# Substitutions in a nanobody against nucleoid-associated protein LY01_01296

The target was nucleoid-associated protein LY01_01296 from Nonlabens.

Target sequence: MFGDMMGKLKETQAKVEETKNRMNTVLIDEQSSDGLLKVTVTASRQIKNVTVDPELLEDKEQLEDYLVMVTNKALAKAEEIYETEVAAVAKDGMPNIPGMDMFK

Starting nanobody, numbered sequentially along the chain: QVQLVESGGGLVQAGGTLKLSCAASGSNFIIKRMAWYRQAPGKQRELVASISDRGRIKYADSVKGRFTISKDNAENTLYLRMNSLKPEDTAVYYCKAIVFASDDFHSYWGQGTQVTVSS

Backbone model:
Amino acid sequence: MFGDMMGKLKETQAKVEETKNRMNTVLIDEQSSDGLLKVTVTASRQIKNVTVDPELLEDKEQLEDYLVMVTNKALAKAEEIYETEVAAVAKDGMPNIPGMDMFK
Amino acid sequence: QVQLVESGGGLVQAGGTLKLSCAASGSNFIIKRMAWYRQAPGKQRELVASISDRGRIKYADSVKGRFTISKDNAENTLYLRMNSLKPEDTAVYYCKAIVFASDDFHSYWGQGTQVTVSS
């Protein structure tokens, strides 16, 4: 193991942690195809806002079904962005280790 | 894609009866809610009645006891039986469906059918 490679690994690990912290401020907006329910989450998967069309207030079970679907869609997109951004930083810091993906 | 086609509108005397139909067609969808809305000239569109896939029914206060919503799941057809019609019921009546398809919720509207109640 080379000391220069260990130094690069420590620098990459710090950048990965910085990127993870930055994901708290990245916003993702999702909605149902008909636009009746909208959800905003962070890339760190925190829910920031929910907007409900008055039509959905007419049927409690319908509102609940929309909430589950749109929220899961938003969180799945947030997860994809989080993993992609963290992986990109990890790969950029380790150009001499082909096929090693140490930061998932 | 889902298409909704309304029928059964027309001109009727006050106190009369009409039955509206709305046929839903398309492929690969599940109906979650169907509803009748109406819009009179110069007014906002309002809910008249709705029925969910779980059988929950809601009526506007102005039509309770006079109108009956029902559906035929085998035919994917929504009905509205309108009794004791009043001139105030004059409007274009629209069918609406909320469907689940391609892992998402979609809303579709019919083109409307005119109901005119003369005094």
């Amino acid at each position: 193991m080379f000391g220069d490679m260990m130094g690069k690994l420590k620098e990459t690990q710090a950048k990965v942690e910085e990127t993870k912290n930055r994901m708290n401020t990245v916003l993702i907006d999702e909605q149902s195809s008909d636009g009746l329910l909208k959800v905003t989450v962070t890339a760190s998967r925190q829910i920031k806002n929910v907007t409900v069309d008055p039509e959905l207030l007419e049927d409690k079970e319908q509102l609940e079904d929309y909430l589950v679907m749109v929220t899961n869609k938003a969180l799945a997109k947030a997860e994809e962005i989080y993993e992609t951004e963290v992986a990109a930083v990890a790969k950029d810091g380790m150009p001499n280790i082909p096929g090693m993906d140490m930061f998932k | 894609q889902v298409q909704l086609v309304e029928s059964g509108g027309g001109l009727v005397q006050a106190g009369g009866t009409l039955k509206l139909s709305c046929a839903a067609s398309g492929s690969n969808f599940i109906i979650k809610r169907m509803a009748w809305y109406r819009q009179a000239p110069g007014k906002q569109r309002e809910l008249v009645a709705s029925i969910s896939d779980r059988g929950r029914i809601k009526y506007a206060d102005s039509v309770k006891g006079r109108f009956t919503i029902s559906k035929d799941n085998a035919e994917n057809t929504l009905y509205l039986r309108m009794n004791s019609l009043k001139p105030e019921d004059t409007a274009v009546y629209y069918c609406k469906a909320i469907v689940f398809a391609s892992d998402d919720f979609h809303s579709y509207w019919g083109q409307g059918t005119q109901v005119t109640v003369s005094s």

All structures and outcomes here were computed, and none was measured.

## Trial 1: R56N

R56N, in the binder's CDR2, left predicted binding essentially unchanged. Arg56 had formed a salt bridge with target Glu61, and asparagine hydrogen-bonded to the same carboxylate, suggesting that a neutral donor could stand in for the charge. The starting design remained the incumbent, the best so far.

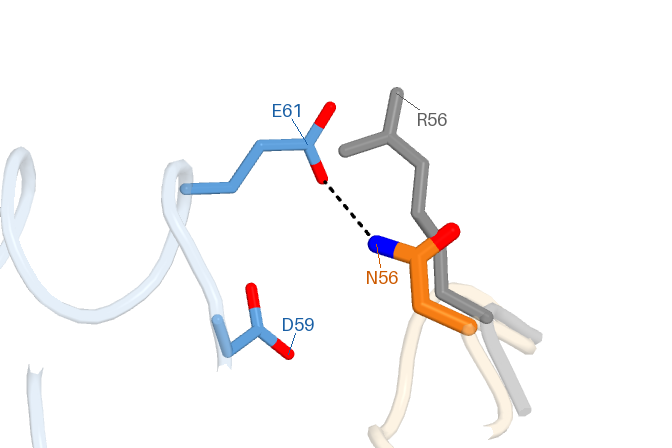
R56N near target Asp59 and Glu61, with the old side chain in gray, the new one in orange and target residues in blue. Each close-up shows one of several predicted models, with close polar atoms joined by dashes; the description keeps to bonds found in a majority of the models.

## Trial 2: I98R, A101R and S107T

Together, the CDR3 substitutions I98R, A101R and S107T were predicted to destabilize the complex greatly, and were discarded. Arg98 kept isoleucine's packing against target Gln62 and Tyr66, adding hydrogen bonds to both and a salt bridge to target Glu55, while binder Arg33 lost its own bridge to Glu55. Position 101 made no lasting contact before or after. Thr107 lost serine's hydrogen bond to target Asp34, and binder Phe105 lost its backbone bond to that residue. The new polar contacts apparently could not offset these losses, though no single substitution could be blamed.

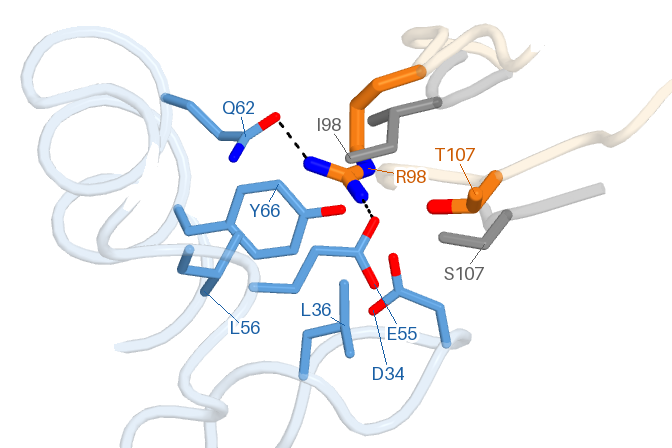
I98R and S107T with target Asp34, Glu55, Gln62 and Tyr66.

## Trial 3: S107A

With S107A alone, the nanobody was far less likely to bind, by the model, so serine stayed. Ser107 had rested against target Asp34 and hydrogen-bonded to it. The variant could not be placed reliably on the target, but since alanine is serine without its hydroxyl, that group probably helped secure CDR3.

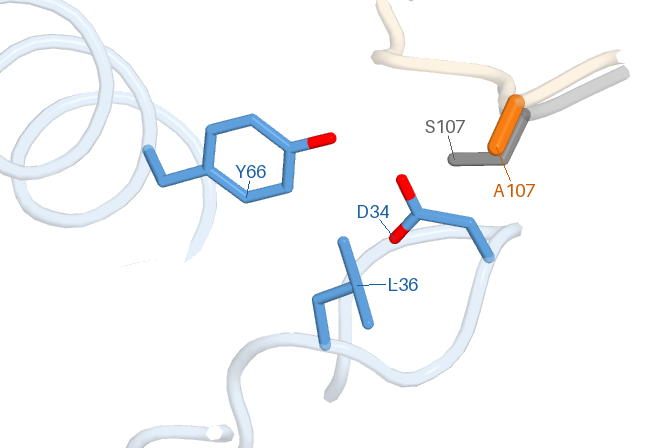
S107A beside target Asp34, Leu36 and Tyr66.

## Trial 4: S52G, D104N and H106F

Combining S52G in CDR2 with D104N and H106F in CDR3 improved predicted binding, and this design became the incumbent. Position 52 only grazed target Asp59 in either form. Asn104 gave up aspartate's salt bridge to target Lys73 and its contact with target Ser32, but now hydrogen-bonded to the side chain of target Ser33 as well as its backbone. Phe106 lay against Ser33, as histidine had.

In CDR1, binder Lys32 gained a backbone hydrogen bond to target Gln62 and a salt bridge to target Asp65, and binder Arg33 settled against Gln62. With changes so dispersed, the gain could not be assigned to one substitution.

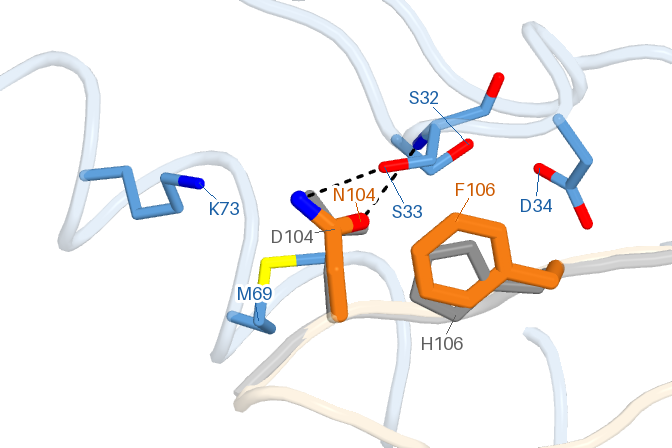
D104N and H106F with target Ser32, Ser33, Asp34, Met69 and Lys73.

## Trial 5: K32T

The CDR1 substitution K32T made little difference to predicted binding and was not kept. Threonine hydrogen-bonded to target Gln62 but lacked lysine's salt bridge to target Asp65. Elsewhere in the binder, Asp53 lost its hydrogen bond to Gln62, Ile98 gained packing there, and Arg56 gained a salt bridge to target Glu61. These exchanges may have roughly cancelled.

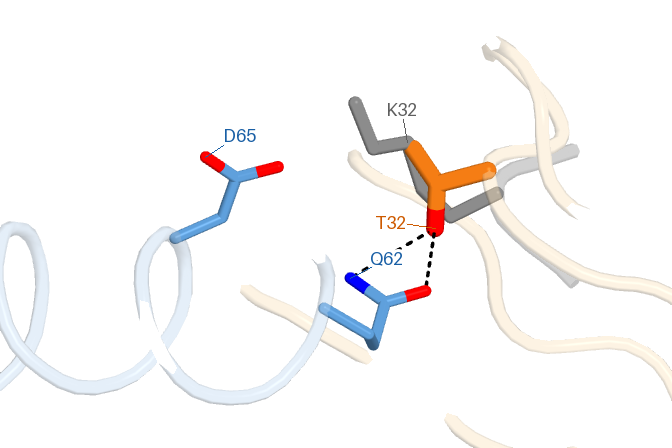
K32T near target Gln62 and Asp65.

## Trial 6: D53N, F105R and F106H

D53N in CDR2, with F105R and F106H in CDR3, was predicted to weaken binding severely, and the incumbent stood. No dependable bound structure emerged. In the incumbent, Asp53 hydrogen-bonded to target Gln62 and Phe106 touched target Ser33. Phe105 paired its backbone with those of target Ser33 and Asp34 while nestling against Asp65, Tyr66 and Met69 on a target helix. A charged arginine plausibly suited that partly hydrophobic surface poorly, although this trial did not isolate it.

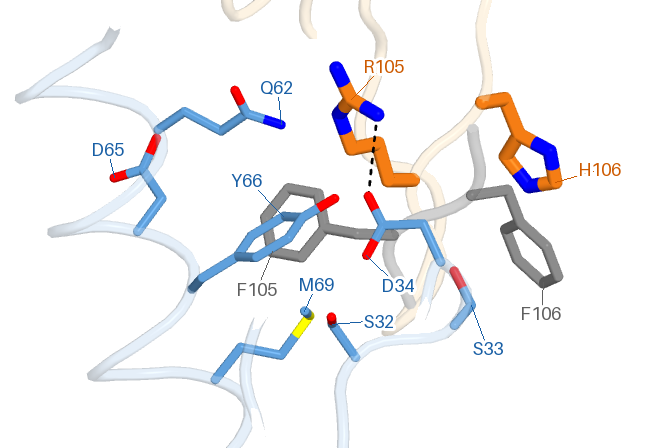
F105R and F106H with target Ser33, Asp34, Asp65, Tyr66 and Met69.

## Trial 7: F106Y

Predicted binding was about the same after F106Y, and phenylalanine was retained. Tyrosine leaned on target Ser33 just as phenylalanine and histidine had, so its added hydroxyl seemed to offer nothing further.

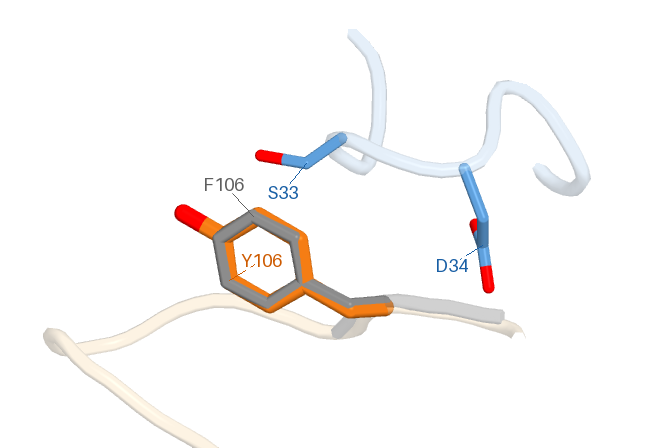
F106Y beside target Ser33 and Asp34.

## Trial 8: D53P

D53P, in CDR2, was predicted to stabilize the complex and was carried into the incumbent. Proline traded aspartate's hydrogen bond to target Gln62 for packing against target Glu61 and Gln62. The binder's framework Tyr37 gained packing against target Glu58, binder Lys58 hydrogen-bonded to that glutamate's backbone, and binder Arg56 formed a salt bridge with Glu61. In exchange, binder Lys32 lost its bonds to target Gln62 and Asp65, and binder Arg54 its bridge to Glu61.

Removing a negative charge beside this acidic surface may have helped, as may proline's stiffening of the loop.

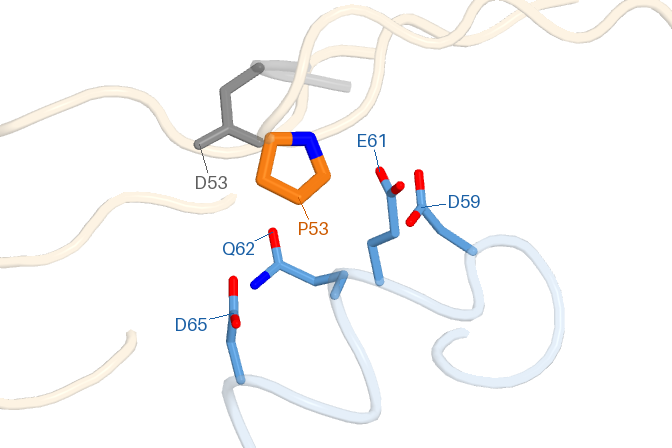
D53P among target Asp59, Glu61, Gln62 and Asp65.

## Trial 9: N104R

In CDR3, N104R sharply reduced predicted binding and was dropped. Arginine still touched target Ser33 but lost asparagine's hydrogen bonds to it and the contact with target Met69. Neighbouring binder Phe105 lost its backbone bond to Ser33, and new contacts from binder Arg54 and Phe100 did not compensate. The long side chain probably could not bond to the target loop at such close range.

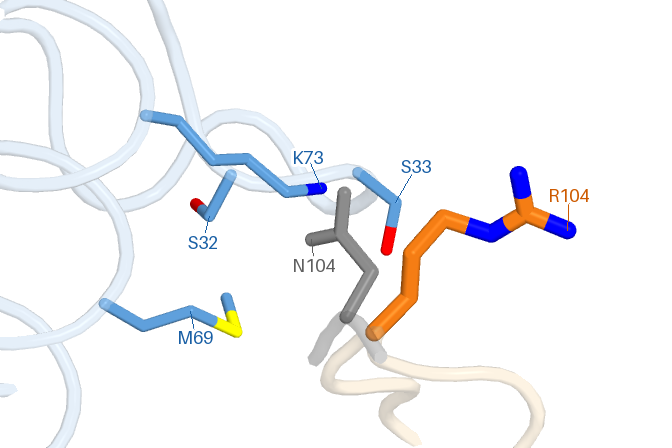
N104R with target Ser32, Ser33, Met69 and Lys73.

## Trial 10: P53D, N104D and F105Y

By the model, a nanobody carrying P53D, N104D and F105Y was less likely to bind, so the incumbent held. Asp53 recovered its hydrogen bond to target Gln62 in place of proline's packing, and Asp104 its salt bridge to target Lys73. Tyr105 reproduced phenylalanine's contacts. Meanwhile binder Arg33 lost its hold on target Asp59, and binder Tyr37 its packing against target Glu58. Undoing the favorable proline was a plausible contributor, but tyrosine's own effect remained unknown.

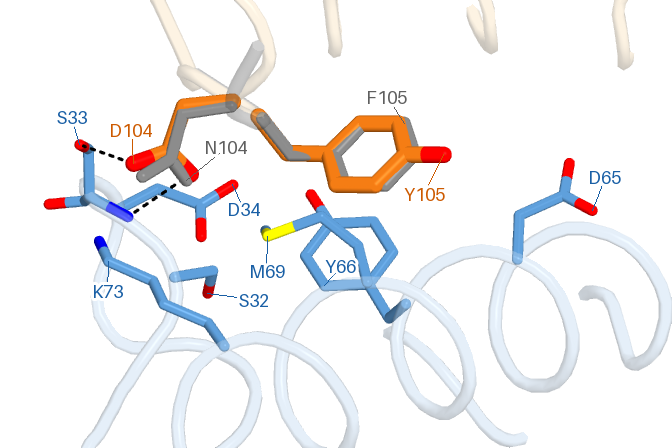
F105Y and N104D with target Ser33, Asp34, Tyr66, Met69 and Lys73.

## Trial 11: N104D, F106Y and S107Q

N104D, F106Y and S107Q, all in CDR3, were predicted to destabilize the complex markedly and were set aside. Asp104 bridged to target Lys73, and Tyr106 stayed against target Ser33. Gln107 hydrogen-bonded to target Asp34 and Glu55 but lost serine's packing against Asp34, while binder Arg33 lost its salt bridge to Glu55. Since F106Y alone had been neutral and position 107 had proved sensitive, glutamine was a reasonable suspect. The site may require small size as well as a hydrogen bond.

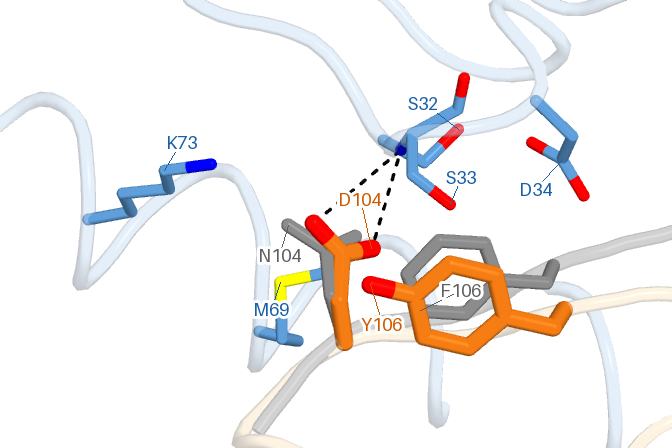
N104D and F106Y with target Ser32, Ser33, Asp34, Met69 and Lys73.

## Trial 12: N104H

With N104H, predicted binding fell steeply, and asparagine stayed. Histidine hydrogen-bonded to target Lys73 but abandoned target Ser33 and Met69, and binder Phe105 lost its backbone pairing with target Ser33 and Asp34. As with arginine, a bulkier residue seemed to disturb the fit between CDR3 and the target loop.

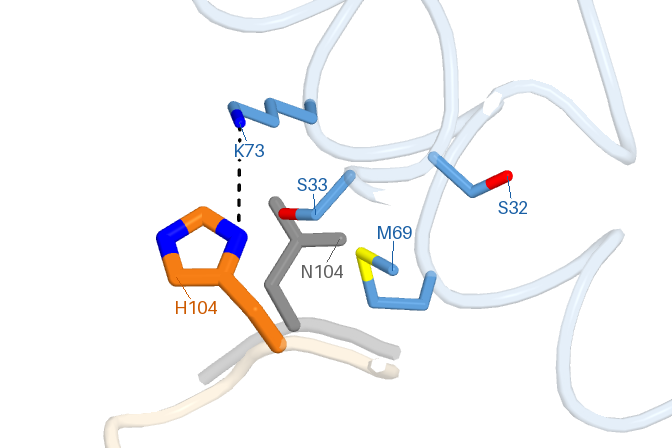
N104H near target Ser32, Ser33, Met69 and Lys73.

## Trial 13: D103K

The CDR3 charge reversal D103K was predicted neither to strengthen nor to weaken binding appreciably, and was not adopted. Aspartate had only brushed target Met69 and Lys73, and lysine only brushed Met69. The position was probably too peripheral for its charge to matter.

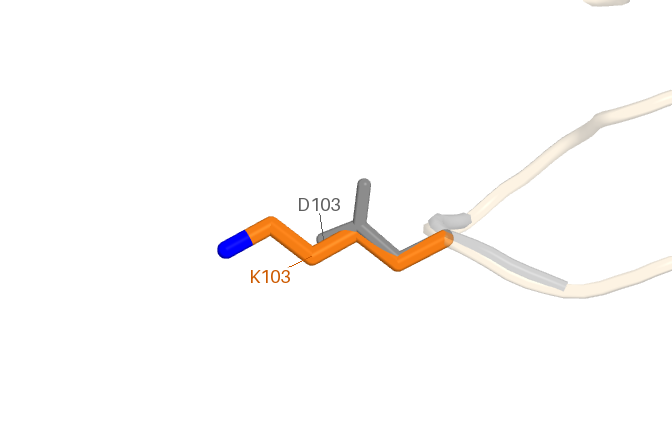
D103K, with no target residue close enough to be drawn.

## Trial 14: N104D

On its own, N104D left predicted binding about level, and the incumbent was kept. Aspartate gained a salt bridge to target Lys73 and contact with target Ser32, while losing contact with target Met69 and the bond to the side chain of target Ser33. Binder Phe105 also lost its backbone bond to Ser33.

Unlike arginine and histidine, however, aspartate preserved position 104's hydrogen bond to the Ser33 backbone, suggesting that this bond and a compact shape mattered most. The result also cast doubt on D104N as the source of the gain in trial 4.

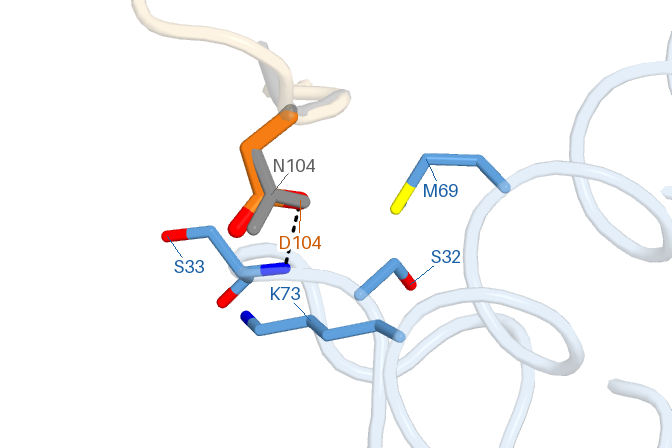
N104D beside target Ser32, Ser33, Met69 and Lys73.

## Trial 15: F105I

F105I made the nanobody much less likely to bind, by the model, and was rejected. Its position on the target was too uncertain for contacts to be read. Isoleucine is hydrophobic but branched near the backbone, and probably could not replace the flat ring lying against target Asp65, Tyr66 and Met69.

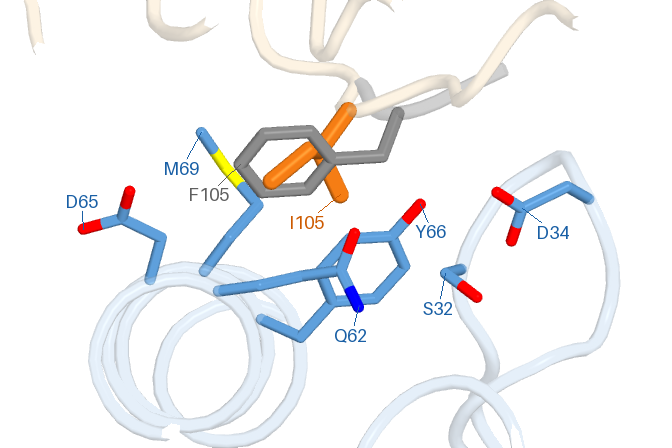
F105I with target Asp34, Asp65, Tyr66 and Met69.

## Trial 16: K32Q, R33K and F105H

K32Q and R33K in CDR1, combined with F105H in CDR3, greatly reduced predicted binding, and none was retained. Gln32 hydrogen-bonded to target Gln62, which lysine had scarcely reached. Arg33 had formed salt bridges with target Glu55, Glu58 and Asp59, whereas Lys33, lacking the broad guanidinium group, bridged only to Glu58. His105 kept the backbone pairing but lost contact with target Asp65. Either loss, or both, could have been responsible.

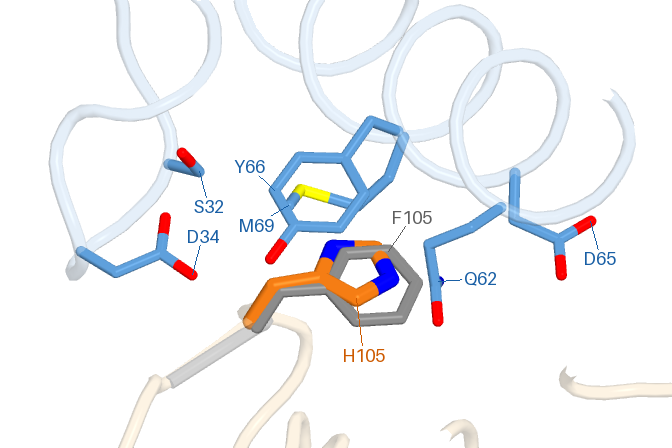
F105H near target Asp34, Asp65, Tyr66 and Met69.

## Trial 17: F105L

F105L was predicted to weaken binding greatly, leaving the incumbent in place. Leucine still met target Tyr66 and Met69 but lost contact with target Asp65 and the backbone bond to target Asp34. Farther away, binder Arg33 lost its salt bridges to target Glu55 and Glu58. As with isoleucine, hydrophobicity alone appeared insufficient, and phenylalanine's shape may have helped seat the whole nanobody.

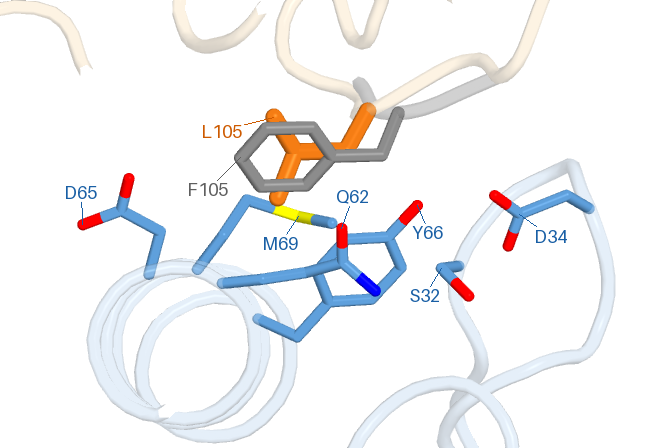
F105L beside target Asp34, Asp65, Tyr66 and Met69.

## The final design: S52G, D53P, D104N and H106F

The best design overall was the incumbent from trial 8, which was predicted to bind far better than the starting nanobody and had a confidently modelled interface.

Final sequence: QVQLVESGGGLVQAGGTLKLSCAASGSNFIIKRMAWYRQAPGKQRELVASIGPRGRIKYADSVKGRFTISKDNAENTLYLRMNSLKPEDTAVYYCKAIVFASDNFFSYWGQGTQVTVSS

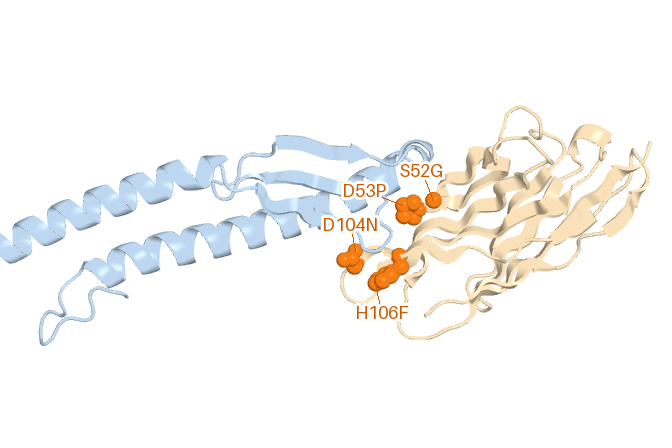
The whole final complex, with the target in pale blue, the binder in pale orange and side chains that differ from the start as orange spheres.

## What this target wants from a binder

The predictions favored a CDR3 fitted closely to the target's Ser33–Asp34 loop and the nearby helix. That meant a compact asparagine or aspartate at binder position 104, phenylalanine at 105 and serine at 107. Position 106 accepted phenylalanine or tyrosine, and Ile98 supplied packing against target Gln62 and Tyr66.

Across the acidic target surface from Glu55 to Asp65, the favored binder placed salt bridges from Arg33, Arg54, Arg56 and Lys96, with proline preferred to aspartate at 53 and framework Tyr37 and Leu47 against target Glu58. Not every charge mattered, since K32T, R56N and D103K each had little predicted effect.

The predictions argued against arginine or histidine at binder position 104, leucine or isoleucine at 105, and alanine at 107. I98R, R33K and the other replacements at 105 and 107 fared poorly too, but were tried only in combinations, so the case against each was less certain.